Q: A lone tryptophan sits on a helix of the target, the regulatory protein RecX from Actinomycetes. How does the starting nanobody meet the surface around it?

Target sequence: MTGRDDPQISEKDHGDPAARARQVCLRLLTLAPRTRAQLADGLRKRGIPDEAIHEVLDRFEEVGLIDDAAFARAWVESRHYSRGLAGRALSAELKQRGVAAEEIRAAIDERLDPEAEVAAARRLVERRLAGSRGLPAEQRTRRLAGMLARKGYPPGLAFRVIREAMEAEGEAAFPEDEPSFEEADPDTE

Starting nanobody: QVQLQESGGGLVQAGGSLRLSCAASGTISRNTIEGWYRQAPGKQREWVAGIDGGGLTAYADFVKGRFTISRDNAKNTVFLQMNSLKPEDTAVYYCNRGELYAPGPDAPWGKGTQVTVSS

The two are predicted to dock like this:
């Protein structure tokens, strides 16, 4: 069995497209969580008629084997925590996986509020701030803003968080009583 | 974080039987699905069987009624009863558990349990 084409789902399902669909879906679910749309696409690629697809997927929703709202909520929490993704990136990933717009919006509203988004952006910047300390401020800002943009943060939020972090770094690095090599010279970092 | 441990493999003559076990360190929840996989030397890992929290099962076609997957929620254990074994069934067998809705942390595959069927 190659997994790319699964013609050998079960000998007991000869000629019954609904039974074949159930076996394909269970196999796919053992590999990874799936949305309704992802399962439907997998079944269509295997030539299963739409009537059987809808019958089986409706049943799977009824018994809890698929639940796109639960999928979206879990996705938002997992990817925000593990990768720091913000609402725009989370929405794009869920849309790509076929979750309906209202379920995406509900999951983000429920699990990710604006203060959490700001706090996550701050953590991402703080973690990366030291790695660019030797660069001119404009280059540092551009590098950090690009990172936040790729993670889905709005530009205004991104620039504000970066500015605040760089200002705090400068104050912590150069208190007036911190020694320098020469007292007549400007402070250096 | 749930860890899985496979056991029950061994050397058996063709036509014989083995029962594999997959014990989990955490509780098996309704929102999981478990599977058995196998990998022979030089081949890709392939799916063997799956079971959900409600007891719905599915098998790869090569099983042909010879294997039965089951779960014992009280023991937090999934089993694969393998009957009428053939030399072609020789492989390392792995279990895996997936959350139905969550993209969980990537867990590495365990060490598996070796099944060797002599002709």
């Amino acid at each position: 069995m190659t997994g790319r084409d699964d013609p050998q789902i079960s000998e007991k399902d000869h000629g019954d497209p609904a039974a074949r669909a159930r076996q394909v879906c269970l196999r796919l679910l053992t590999l990874a969580p799936r949305t309704r749309a992802q399962l439907a696409d997998g079944l269509r690629k295997r030539g299963i008629p739409d009537e059987a697809i809808h019958e089986v997927l409706d049943r799977f929703e009824e018994v809890g084997l698929i639940d796109d709202a639960a999928f979206a909520r879990a996705w938002v929490e997992s990817r925000h925590y593990s990768r720091g993704l913000a609402g725009r990136a989370l929405s794009a990933e869920l849309k790509q996986r076929g979750v309906a717009a209202e379920e995406i919006r509900a999951a983000i509203d429920e699990r990710l509020d604006p203060e959490a988004e700001v706090a996550a952006a701050r953590r991402l910047v703080e973690r990366r701030l030291a790695g660019s300390r030797g660069l001119p401020a404009e280059q540092r800002t551009r590098r950090l803003a690009g990172m936040l943009a790729r993670k889905g943060y709005p530009p205004g939020l991104a620039f504000r968080v970066i500015r605040e972090a760089m200002e705090a770094e400068g104050e912590a690095a150069f208190p007036e009583d911190e020694p320098s090599f020469e007292e007549a010279d400007p402070d250096t970092e | 974080q749930v860890q899985l441990q496979e056991s029950g493999g061994g050397l058996v003559q063709a036509g014989g039987s083995l029962r594999l076990s997959c014990a989990a360190s955490g509780t098996i929840s309704r929102n999981t699905i478990e599977g058995w996989y196998r990998q022979a030397p030089g081949k890709q890992r392939e799916w063997v069987a799956g079971i959900d929290g409600g007891g719905l099962t599915a098998y790869a076609d090569f099983v042909k009624g010879r294997f039965t997957i089951s779960r014992d929620n009280a023991k937090n254990t999934v089993f694969l009863q393998m009957n009428s074994l053939k030399p072609e069934d020789t492989a390392v067998y792995y279990c895996n558990r997936g959350e139905l809705y969550a993209p969980g942390p990537d867990a590495p595959w365990g060490k598996g349990t070796q099944v060797t069927v002599s002709s």

A: Its CDR3 loop reaches that tryptophan, target Trp75, and the loop from Gly64 to Asp67, while CDR1, CDR2 and the framework cover the target helix bearing Leu26, Leu29 and Thr30. Every structure and binding change here is computed, not observed. Numbering runs sequentially along each chain, without an antibody scheme. Each candidate edits the incumbent, the best binder so far.

Q: The first candidate changes Leu56 to Phe and Thr57 to Met in CDR2. Leu56 rests on target Leu26 and Phe60, and Thr57 grazes Leu26. Is predicted binding increased, decreased or unchanged?

A: Decreased, so the starting design stays. No reliable pose emerges to show which edit is responsible, though larger side chains may crowd the helix.

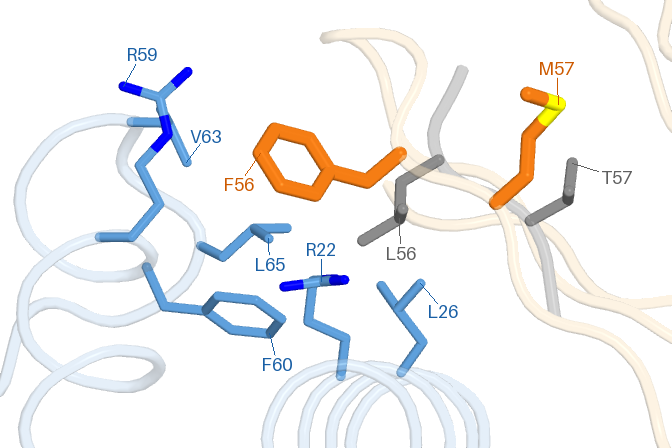
Leu56 to Phe and Thr57 to Met near target Leu26 and Phe60, with old side chains gray, new ones orange and target residues blue. The close-ups each come from a single predicted structure, whose polar contacts are dashed; the discussion ignores those that don't recur across predictions.

Q: In CDR3, Tyr101 hydrogen-bonds to the target's Gly64 backbone and lies against Ile66, Asp67 and Ala70. Does Tyr101 to Ser sort as a stronger binder, a weaker one or no change?

A: A weaker binder, by prediction, and its placement is uncertain. Serine is probably too small to cover the surface beneath the ring.

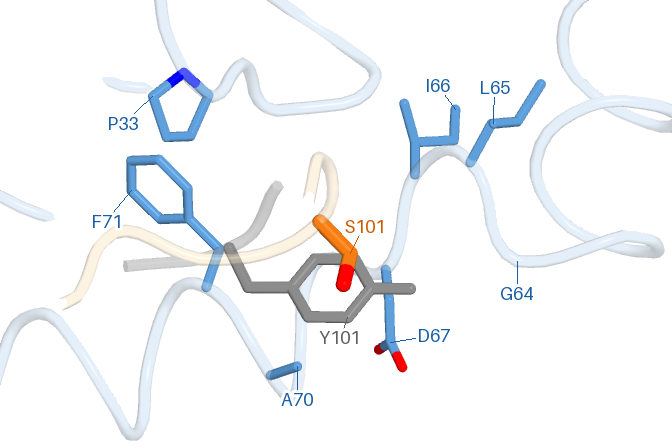
Tyr101 to Ser beside target Gly64, Ile66, Asp67 and Ala70.

Q: Gly50 in CDR2 just brushes target Leu26 and Thr30. Does Gly50 to Tyr bind more tightly than the incumbent?

A: No, predicted binding is far weaker, with no dependable pose. The gap over the helix likely cannot hold an aromatic ring.

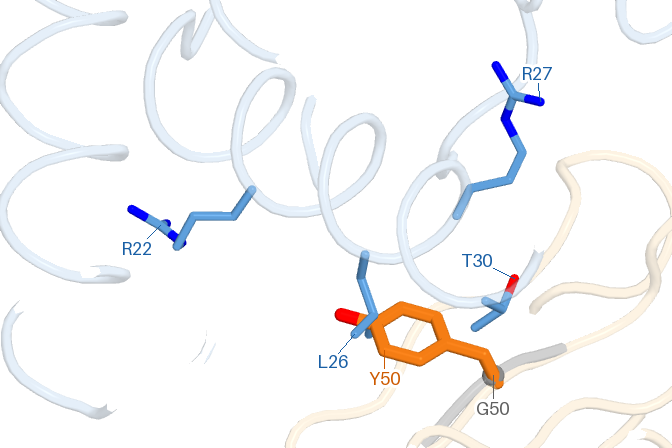
Gly50 to Tyr, laid onto the earlier pose, near target Leu26 and Thr30.

Q: Neither Gly54 in CDR2 nor Asp106 in CDR3 keeps steady contact with the target. How would you classify Gly54 to Arg with Asp106 to Arg?

A: Predicted binding is increased, and both edits enter the incumbent. The pose shifts. Arg54 lies against target Val63 and Gly64 and hydrogen-bonds to their backbones, while Arg106 bonds to the backbones of target Leu29 and Thr30. Arginine's long reach and hydrogen-bond donors plausibly suit exposed carbonyls, but this pairing cannot apportion the credit.

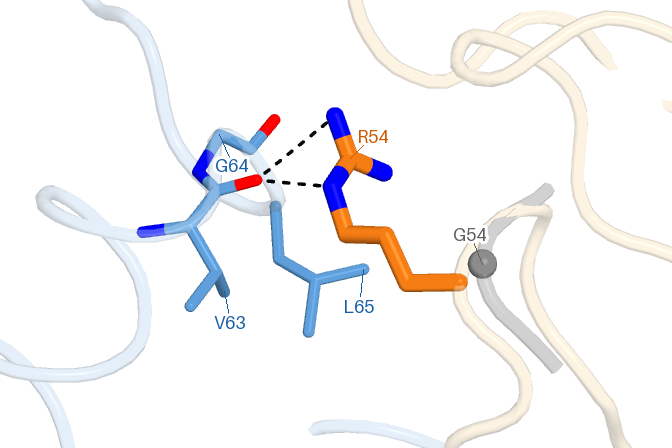
Gly54 to Arg beside target Val63, Gly64 and Leu65.

Q: Take Asp52 to Leu, Leu56 to Ile and Tyr101 to Leu. On the target, CDR2's Asp52 touches Leu65, Leu56 touches Leu26 and Leu65, and Tyr101 meets Gly64, Ile66, Asp67 and Ala70. Stronger, weaker or no change?

A: Essentially no predicted change, so the incumbent holds. In a shifted pose, Leu52 meets target Leu29, Ile56 keeps the same partners, and Leu101 covers target Leu65, Ile66 and Asp67. Binder Trp47 and Pro103 gain contacts while Ile33 and Arg54 lose some, so gains and losses may cancel.

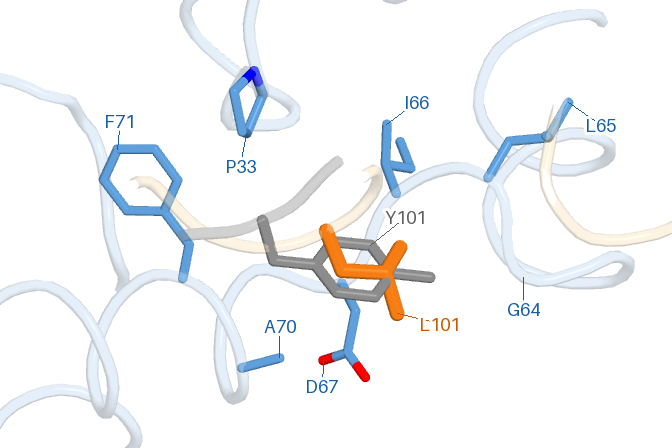
Tyr101 to Leu near target Leu65, Ile66 and Asp67.

Q: Ile33 in CDR1 sits against target Leu29 and Thr30. Does Ile33 to Asn tighten binding?

A: No, computed binding is far weaker, and no convincing pose is found. Asparagine is similar in size but polar, which suggests that this spot needs a hydrophobic side chain.

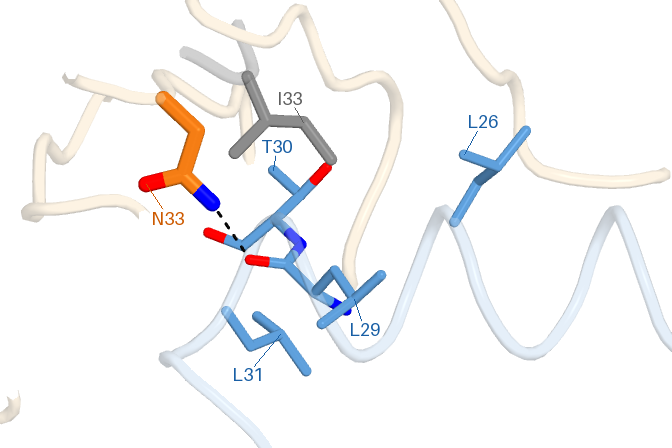
Ile33 to Asn beside target Leu26, Leu29 and Thr30.

Q: Tyr101 to Phe removes the hydroxyl from a residue that bonds to target Gly64 and contacts Ile66, Asp67 and Ala70. Is binding increased, decreased or unchanged?

A: Increased in the prediction, and Phe101 is carried forward. The hydrogen bond goes, but the ring keeps target Ile66, Asp67 and Ala70 and adds Leu65. Nonpolar coverage seems to matter more here, perhaps because the hydroxyl's bond does not repay the cost of leaving water.

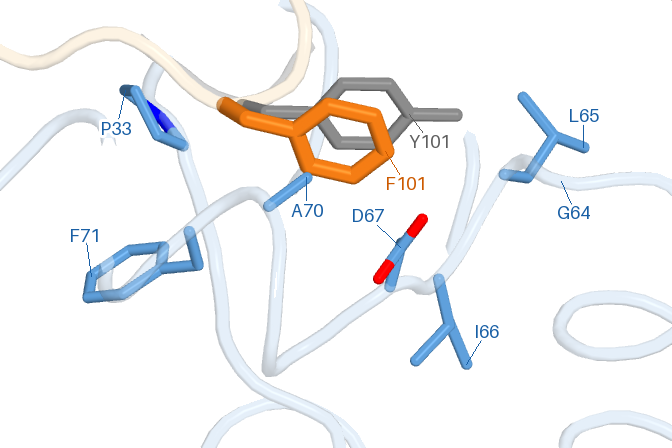
Tyr101 to Phe among target Leu65, Ile66, Asp67 and Ala70.

Q: Leu100 in CDR3 touches target Leu29 and Leu65. Which bin takes Leu100 to Ile: stronger, weaker or no change?

A: No real change is predicted, and Leu100 stays. Isoleucine reaches the same leucines, apparently offering an equivalent greasy surface.

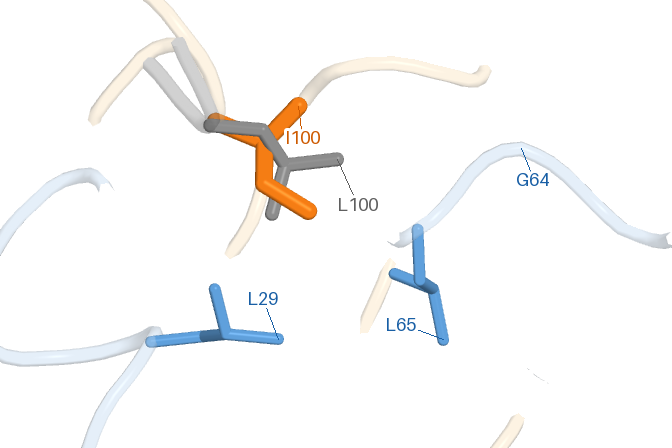
Leu100 to Ile near target Leu29 and Leu65.

Q: Suppose Leu100 to Ile comes with Gly35 to Leu in CDR1 and Gly50 to Ser. Both glycines only skim target Thr30. Is that candidate tighter?

A: No, it is predicted to be far weaker and has no trustworthy pose. Since Ile100 alone is tolerated, one or both glycine replacements probably crowd the interface or disturb the nanobody's fold.

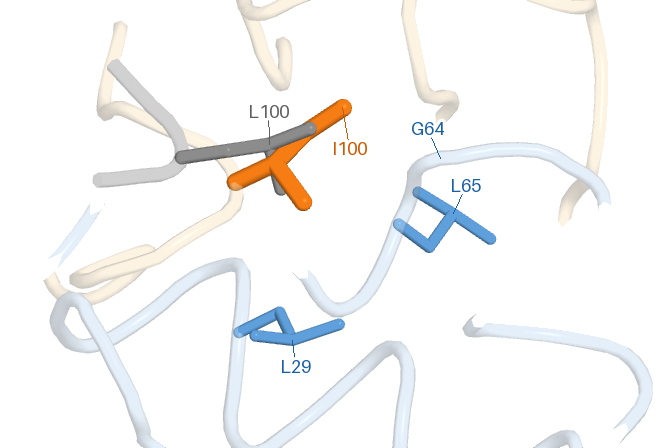
Leu100 to Ile, laid onto the earlier pose, by target Leu29 and Leu65.

Q: Pro103 in CDR3 leans on target Ala74, Trp75 and Ser78. How does the effect of Pro103 to Phe classify?

A: Modelled binding is increased, making this the incumbent. Phe103 contacts target Pro33, Phe71, Ala74 and Trp75, although binder Phe101 lets go of target Leu65. The larger ring likely fills an aromatic patch that proline only partly covers.

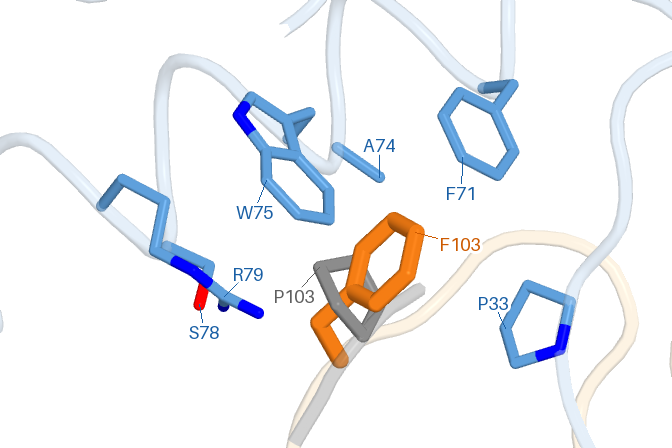
Pro103 to Phe among target Pro33, Phe71, Ala74 and Trp75.

Q: Arg54 bonds to the backbones of target Val63 and Gly64 and also touches Leu65. Does reverting Arg54 to Gly give a stronger binder, a weaker one or no change?

A: No appreciable change is predicted, so Arg54 remains. Glycine makes no lasting contact, suggesting that those bonds add little overall. The earlier paired gain may owe more to Arg106, though the binder has changed since then.

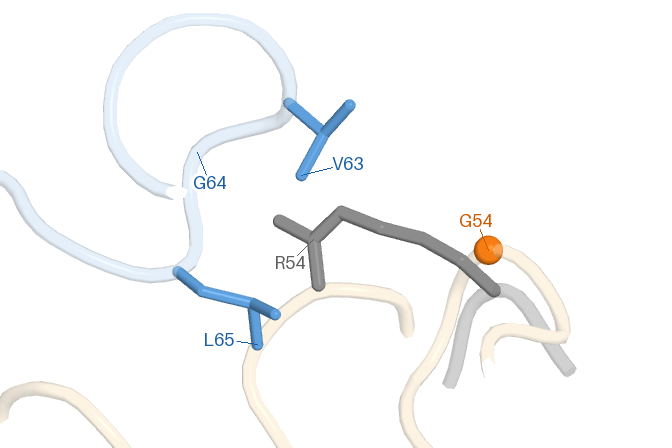
Arg54 to Gly beside target Val63, Gly64 and Leu65.

Q: Consider Gly50 to Ala, Leu56 to Ile and Thr57 to Ser. Gly50 now lacks a steady partner, Leu56 rests on target Leu26 and Phe60, and Thr57 grazes target Arg22 and Leu26. Does this bind more tightly?

A: Yes, by prediction, and all three edits are kept. Ala50 meets target Leu26, Ile56 makes only glancing contacts, and the Ser57 backbone bonds to target Arg22. Binder Tyr37 trades packing for a hydrogen bond to target Thr30, whose backbone also gains a bond from binder Asn96. A methyl may fit where tyrosine cannot, but no single edit can claim the gain.

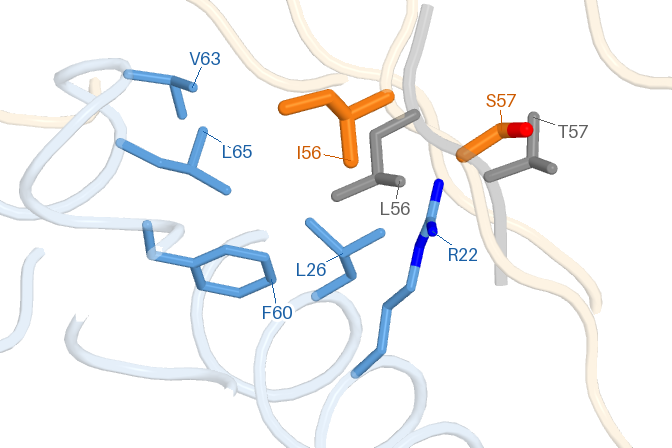
Leu56 to Ile and Thr57 to Ser near target Arg22 and Leu26.

Q: Glu34 in CDR1 brushes target Thr30, and Leu100 still contacts target Leu29 and Leu65. With Glu34 to Tyr and Leu100 to Val, is binding increased, decreased or unchanged?

A: Decreased, as modelled. Tyr34 still only brushes Thr30, Val100 scarcely reaches target Pro33 and Leu65, and binder Ser57 loses its bond to target Arg22. Valine may be too short, though the tyrosine could contribute.

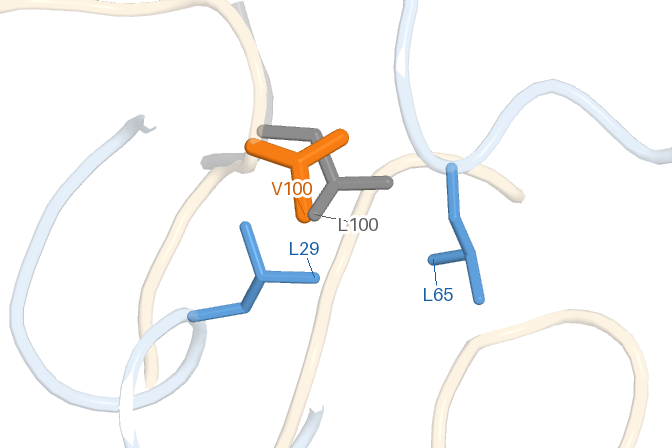
Leu100 to Val near target Leu29 and Leu65.

Q: On the target, Ile33 covers Leu26, Leu29 and Thr30, Ser57 bonds to Arg22, and CDR3's Asn96 bonds to Thr30. Into which bin do Ile33 to Gln, Ser57 to Tyr and Asn96 to Thr fall together?

A: A far weaker predicted binder, with no settled pose. A polar residue at binder position 33 is again a suspect, but the other edits cannot be cleared.

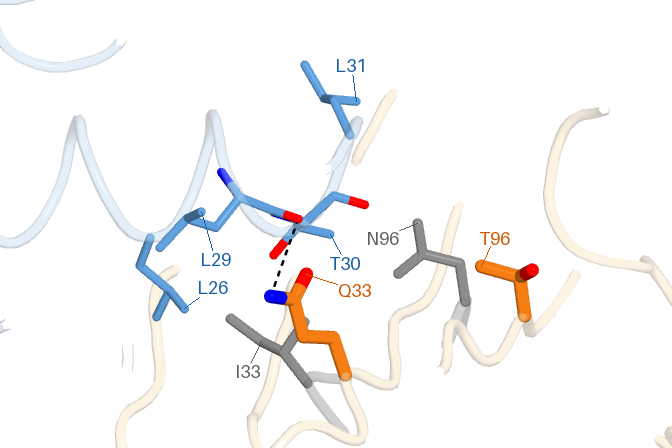
Ile33 to Gln and Asn96 to Thr near target Leu29 and Thr30.

Q: Does Leu100 to Phe, at the contact with target Leu29 and Leu65, bind more tightly than the incumbent?

A: No, binding is expected to be far weaker. The ring reaches both leucines, but binder Ala50 leaves target Leu26, and binder Arg30 and Asn96 lose their bonds to target Val63 and Thr30. The extra bulk may pry neighboring contacts apart.

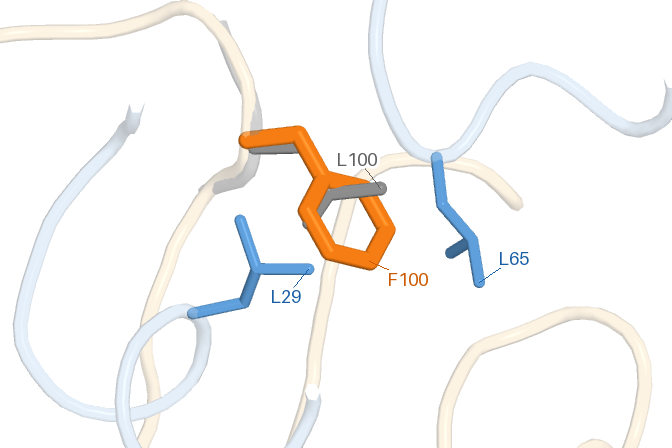
Leu100 to Phe beside target Leu29 and Leu65.

Q: How would you classify Ile33 to Thr, where isoleucine spans target Leu26, Leu29 and Thr30?

A: Predicted binding is decreased. Threonine retains only target Thr30, and binder Arg30 and Ser57 lose hydrogen bonds. It branches like isoleucine but is probably too short and polar for the leucines.

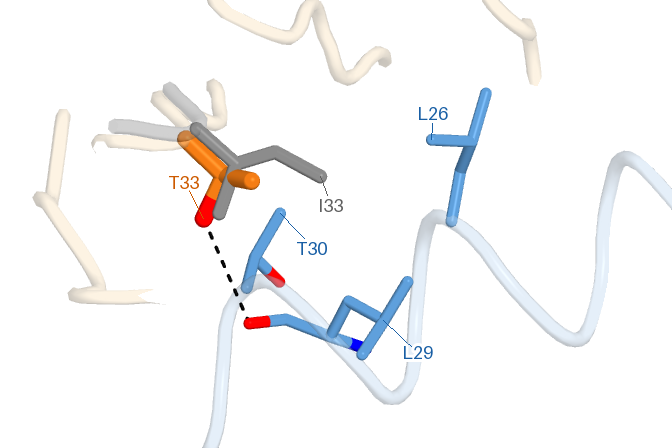
Ile33 to Thr near target Leu26, Leu29 and Thr30.

Q: Combine Ile33 to Gln, Ala58 to Tyr and Phe101 to Tyr. Ile33 has those same partners, CDR2's Ala58 touches target Arg22, Gln23 and Leu26, and Phe101 covers target Ile66, Asp67 and Ala70. Stronger, weaker or no change?

A: Far weaker in the prediction, with no pose firm enough to explain it. Added polarity at binder positions 33 and 101 and crowding at 58 could all contribute.

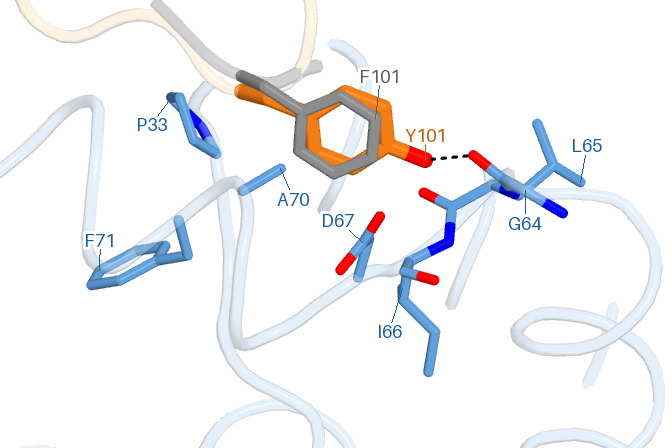
Phe101 to Tyr beside target Ile66, Asp67 and Ala70.

Q: Which design comes out best overall?

A: The one carrying Gly50 to Ala, Gly54 to Arg, Leu56 to Ile, Thr57 to Ser, Tyr101 to Phe, Pro103 to Phe and Asp106 to Arg. It is predicted to bind far better than the start, with a confidently modelled interface.

Final sequence: QVQLQESGGGLVQAGGSLRLSCAASGTISRNTIEGWYRQAPGKQREWVAAIDGRGISAYADFVKGRFTISRDNAKNTVFLQMNSLKPEDTAVYYCNRGELFAFGPRAPWGKGTQVTVSS

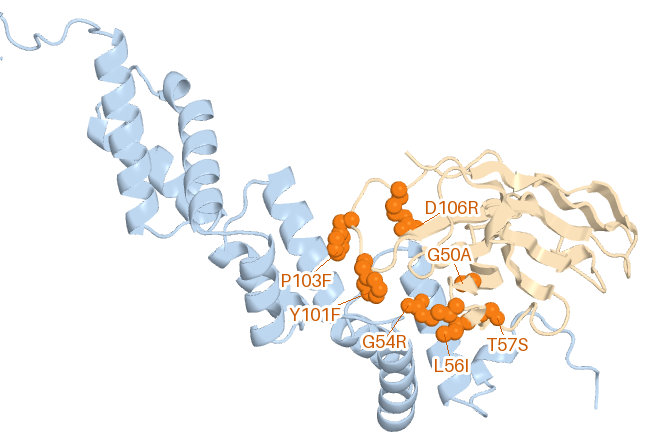
The whole final complex, target pale blue and binder pale orange, with side chains that differ from the start as orange spheres.

Q: What does this target want from a binder?

A: The predictions favor hydrophobic side chains sized to each spot. Binder Ile33 covers target Leu26, Leu29 and Thr30, and leucine or isoleucine at 100 bridges target Leu29 and Leu65. Phe101 suits the target surface around Ile66, and Phe103 the patch around Phe71 and Trp75.

Small binder residues, Ala50 and Ala58, lie close against target Leu26. Binder Tyr37, Asn96 and Arg106 supply hydrogen bonds around target Thr30, whereas those from Arg54 appear dispensable.

The predictions argue against polar residues at binder position 33, aromatic bulk at 50 or 100, and a small polar residue at 101. Larger residues at 35, 57 and 58 also warrant caution, though they appear only alongside other edits.